# Reading the interface between a nanobody and a CheW-like domain

The starting design is a 125-residue nanobody that sits across the strands of its target, a CheW-like domain-containing protein from Salinivirgaceae. None of these binders has been made or assayed, so every structure and outcome is computed.

Target: MTILQHSISVLNYKLGKEILAVNVANVLEVLRNEGVTPIPRSENFVRGIVQFRGEIITVIDFSEKLNLYNNEPTTGKVVIVFNIETPDHSFKVGILADDVMAVENIQPNDIKQVDEITHYYNPEYLEGVVNINDQFVIVLDINKVFSHKEIELIQSVTNEKQ

Starting nanobody: QVQLVESGGGVVQPGRSLRLSCAASGSISNEFFMGWYRQAPGKQRELVASIFSAVDYINYADSVKGRFTISRDNSKNTMYLQMNSLKPEDTAVYYCYALYNDNGGPPSGDLTSYWGQGTQVTVSS

Numbering runs sequentially along each chain, not by an antibody scheme. The nanobody's CDR2 covers a largely hydrophobic patch around target V30 and V100. CDR1 meets target V27 and V103, while CDR3 reaches target V24, V27, L28 and V103. Each mutant is built on, and compared with, the best design so far: the incumbent.

## CDR1 and its neighbours

Binder F32 rests on target V27, and binder F33 and Y97 on target V103. How do F32R, F33V and Y97Q affect the bound state?

Result: It is predicted to be greatly destabilised. No reliable pose emerges, perhaps because three aromatic rings leave their valine partners at once.

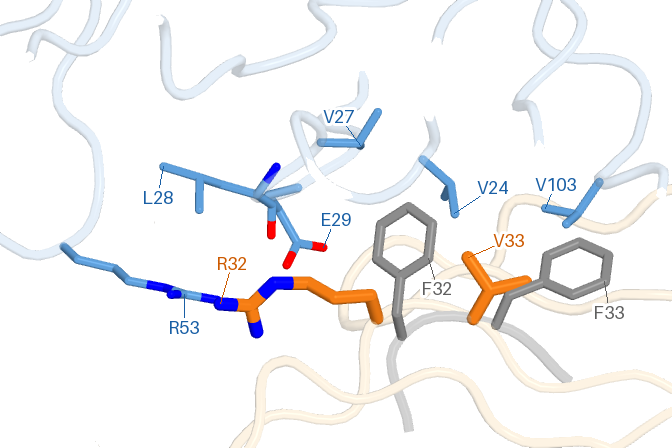
F32R and F33V near target V27 and V103, with old side chains gray, new ones orange and target residues blue. Here and below, any dashes link polar atoms that lie close in one sampled model; some don't hold up in repeat predictions, and the text doesn't count them.

Besides F32's contact, binder Y57 covers target V30, V78 and V100 and hydrogen-bonds to D99, while binder S108 grazes target A25. Are F32V, Y57D and S108Y tolerated?

Result: No, much of the predicted affinity is lost. The placement is uncertain, but an aspartate facing target D99 could well be repelled.

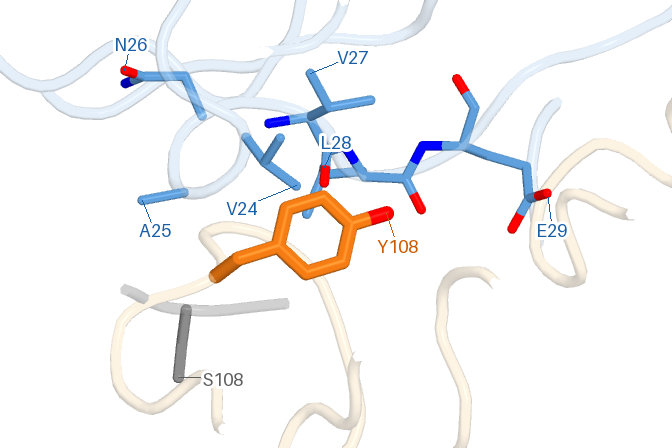
S108Y laid onto the earlier pose, near target A25 and N26.

## CDR2 and CDR3 around target V27 to E29

Binder A54 touches target E29 and hydrogen-bonds to it through its backbone. Binder T112 has no steady partner. How is binding affected by A54S and T112R?

Result: Negatively, in the prediction. With no trustworthy pose, contacts cannot say which edit matters.

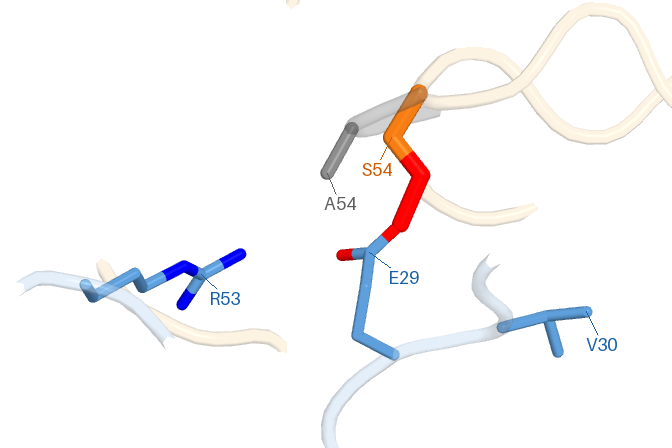
A54S beside target E29 and V30.

Binder P107 lies against target V27 and L28, and binder S113 brushes target S9 and N105. Could P107R and S113I give a tighter hold?

Result: No, the modelled hold is far looser. The complex is poorly defined, possibly because proline was keeping the loop in shape.

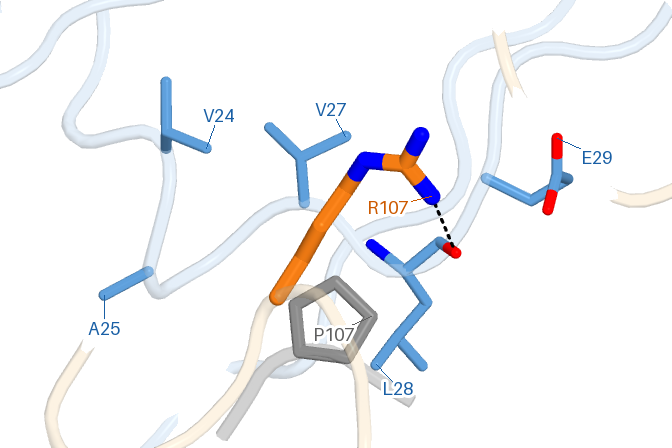
P107R near target V27 and L28.

Y97I and P107S replace the binder residues lying on target V103 and on target V27 and L28. Does this mutant attach better?

Result: No, it is expected to attach less well. It finds no convincing position, and again the loss of proline is one suspect.

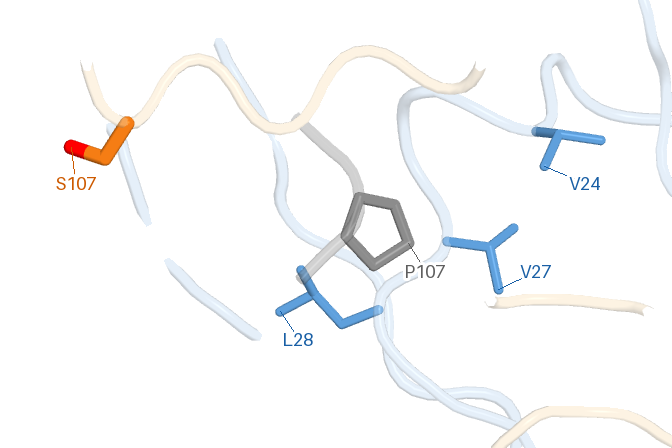
P107S laid onto the earlier pose, with target V24, V27 and L28.

## The contacts with target V24, V27 and V103

If we swap in F32R and Y97N, replacing rings on target V27 and V103, does the binder hold on differently?

Result: Yes, it is predicted to lose hold. No dependable pose appears, and polar side chains may be poor partners for these valines.

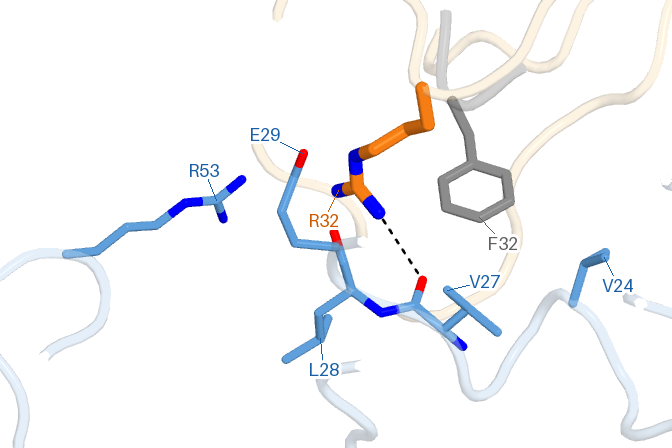
F32R near target V27 and L28.

Binder F33 leans on target V103, and S108 only skims target A25. What do F33L and S108T do to the bound state?

Result: The computed complex is strongly destabilised. Both edits look mild, and the unresolved pose offers no explanation.

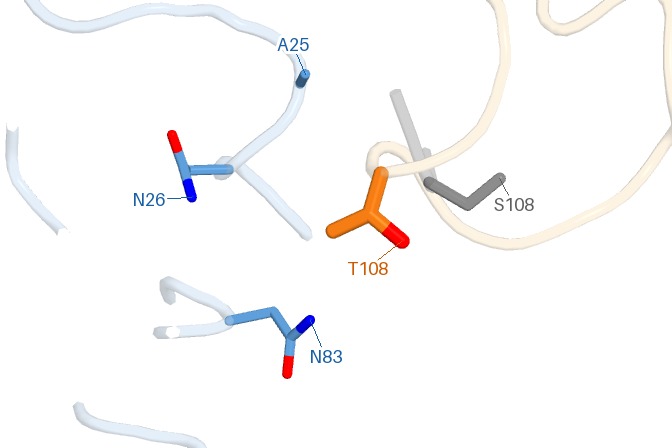
S108T near target A25, N26 and N83.

Binder Y97 touches target V103, and binder L111 touches target V24. Are Y97V and L111Q tolerated?

Result: Yes, and predicted affinity improves greatly, making this the incumbent. V97 has no steady contact, but the Q111 backbone hydrogen-bonds to target S9. Binder F33 gains target A102, binder F52 gains target V103, and the binder's G104 backbone bonds to target R53. Binder N59 loses its bond to target V100, and P107 leaves target L28. The benefit may come from this wider resettling.

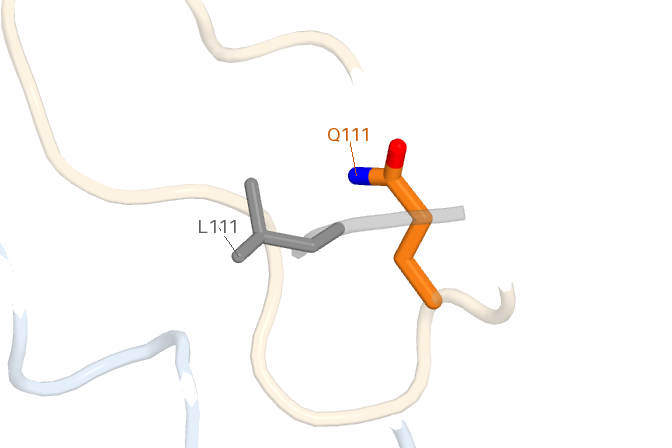
L111Q, with the old binder laid onto the new pose and no target residue close enough to draw.

## The central patch and its rim

Binder F52 now spans target L11, V30, V100, A102 and V103. Binder V55 grazes target E29 and V30, and D110 grazes target S7. How is binding affected by F52I, V55R and D110K?

Result: Very negatively, by prediction. No clear pose forms. Isoleucine probably cannot cover the ring's broad footprint, though the charge changes may contribute.

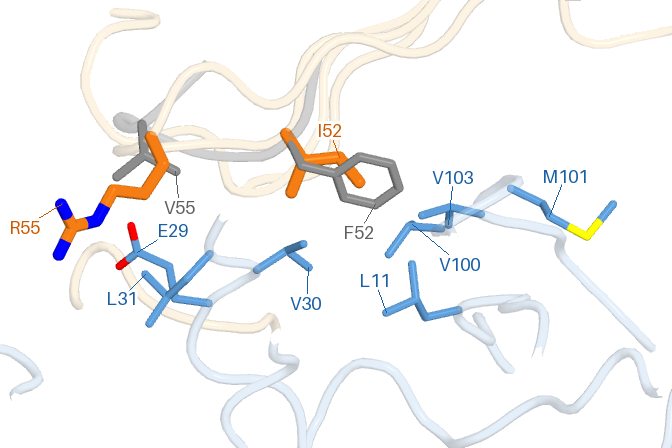
F52I and V55R by target L11, V30, L31 and V100.

Binder F32 sits on target V27, while the backbones of binder G104 and Q111 bond to target R53 and S9. Could F32Y, G104D and Q111E tighten the hold?

Result: No, a much looser hold is predicted. The binding geometry is unsettled. An added hydroxyl, lost glycine flexibility or extra negative charge could each be responsible.

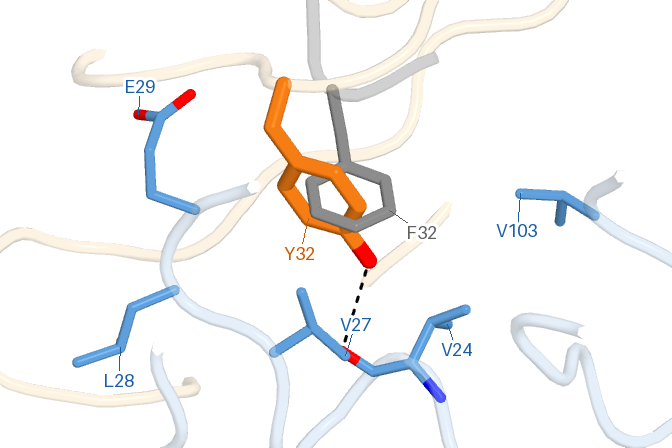
F32Y near target V27 and V103.

Binder V55 barely reaches target E29 and V30, V97 is unengaged, and S113 hydrogen-bonds to target S9 and N105. After V55I, V97Y and S113A, does the binder attach better?

Result: Yes, attachment is predicted to improve, and this becomes the incumbent. I55 packs against target V30, L31 and R32, and the restored Y97 returns to target V103 as binder F52 moves off it. The added packing plausibly outweighs the hydrogen bonds that A113 gives up.

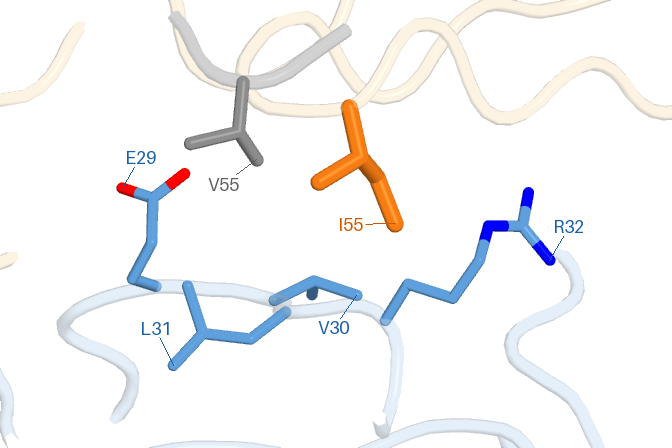
V55I alongside target V30, L31 and R32.

## The CDR3 loop and the CDR2 edge

Neither binder S108 nor Q111 has a steady partner now. Do S108P and Q111K change the hold?

Result: Yes, the modelled binder loses hold. K111 packs on target V24 and bonds to the backbones of V24 and V27, while P108 makes only glancing contacts. However, binder F52 loses target M101 and A102, and G104 loses target R53. Local gains may be costing contacts elsewhere.

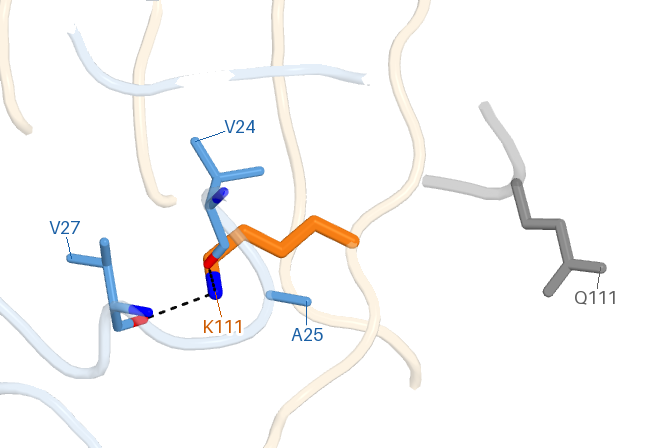
Q111K by target V24, A25 and V27, with the old binder laid onto the new pose.

Binder A54 touches target E29, Y57 covers target V78 and V100 and bonds to D99, and Q111 is unpartnered. How do A54S, Y57K and Q111K affect the bound state?

Result: It is predicted to be stabilised, giving a new incumbent in a shifted pose. S54 hydrogen-bonds to target E29 and the V30 backbone. K57 forms a salt bridge with target D99 and bonds to the V100 backbone, and K111 again grips target V24 and V27. A54S and Q111K each appeared in a losing mutant, so their value may depend on the accompanying edits.

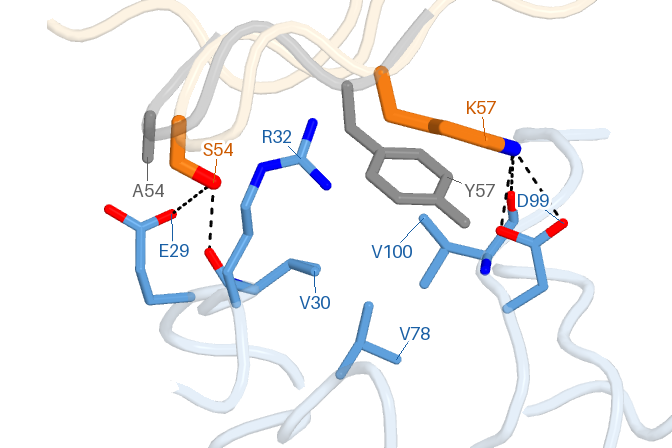
Y57K and A54S near target D99, V100, E29 and V30.

Binder P107 now just brushes target L28 and N83, G109 skims target V24, A25, V27 and L28, and T112 has no partner. Are P107R, G109F and T112Y tolerated?

Result: No, predicted affinity falls. F109 packs on target L28 and N83, but R107 and Y112 find nothing steady. Binder P106 loses target F52 and R53, and K111 loses its bond to target V24, suggesting that the bulkier loop sits less well.

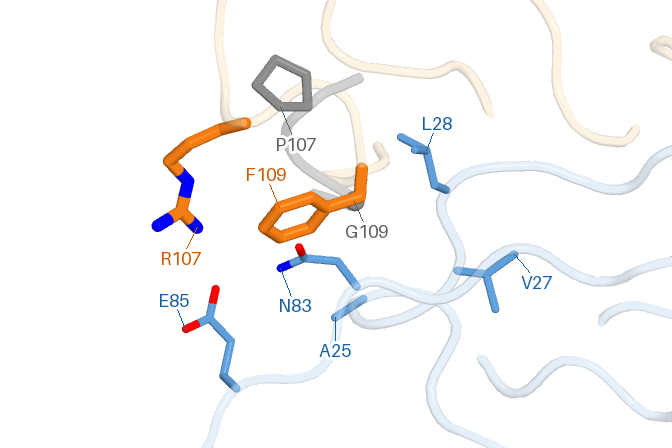
G109F and P107R near target L28 and N83.

## CDR1, CDR3 and the target D99 corner

Binder F32 covers target V27 and V30, D102 has no steady contact, and K111 holds target V24 and V27. How is binding affected by F32S, D102P and K111A?

Result: Very negatively, in the model. The binder has no assured position, likely because two anchoring side chains shrink together.

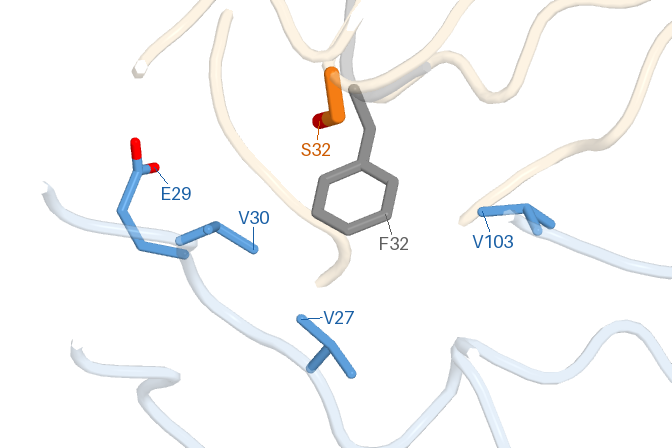
F32S near target V27 and V30.

Binder S53 lacks a steady partner, while K57 pairs with target D99 and both packs on and bonds to V100. Could S53I and K57Q give a tighter hold?

Result: Yes, a tighter hold is predicted, and the mutant takes over as incumbent. Q57 hydrogen-bonds to target D99 and the V100 backbone, so a salt bridge seems unnecessary. Binder L47 regains target A102, but I53 has no steady contact, and the contacts do not clearly explain the gain.

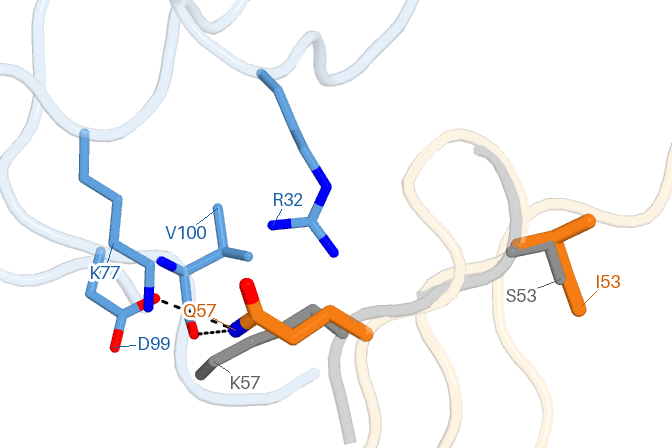
K57Q and S53I, with target R32, K77, D99 and V100.

## What this target wants

That last mutant is the overall best, predicted to bind far better than the start through a confidently modelled interface. It carries S53I, A54S, V55I, Y57Q, L111K and S113A.

Final nanobody: QVQLVESGGGVVQPGRSLRLSCAASGSISNEFFMGWYRQAPGKQRELVASIFISIDQINYADSVKGRFTISRDNSKNTMYLQMNSLKPEDTAVYYCYALYNDNGGPPSGDKTAYWGQGTQVTVSS

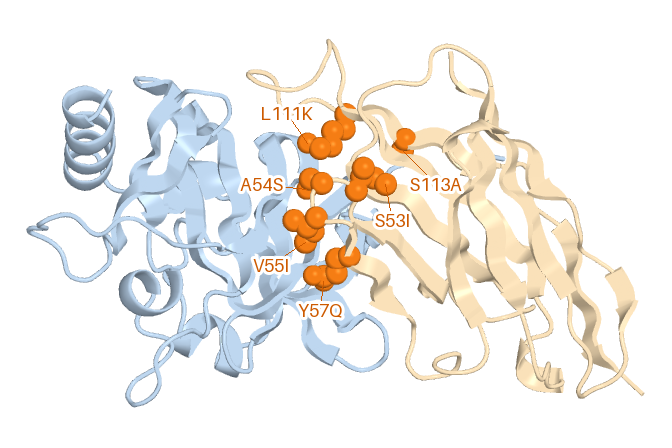
The final complex, with the target pale blue, the binder pale orange and side chains that differ from the start as orange spheres.

The predictions favor a hydrophobic core: binder F32 on target V27 and V30, F33 on target A102 and V103, F52 across target L11 and V100 to A102, and I55 along target V30 to R32. Binder Y97 also covers target V103, although one improved design has valine there.

Around that core, they favor hydrogen-bond donors that reach the target's exposed backbone: serine at binder 54 for target V30, glutamine or lysine at 57 for target V100 and the acidic D99, and lysine at 111 for target V24 and V27.

They disfavor replacing binder F32, F33, F52 or P107, placing an acid opposite target D99, and crowding CDR3 with bulky side chains. Every mutant combines several edits, so these preferences are inferences, and none is established for a single position alone.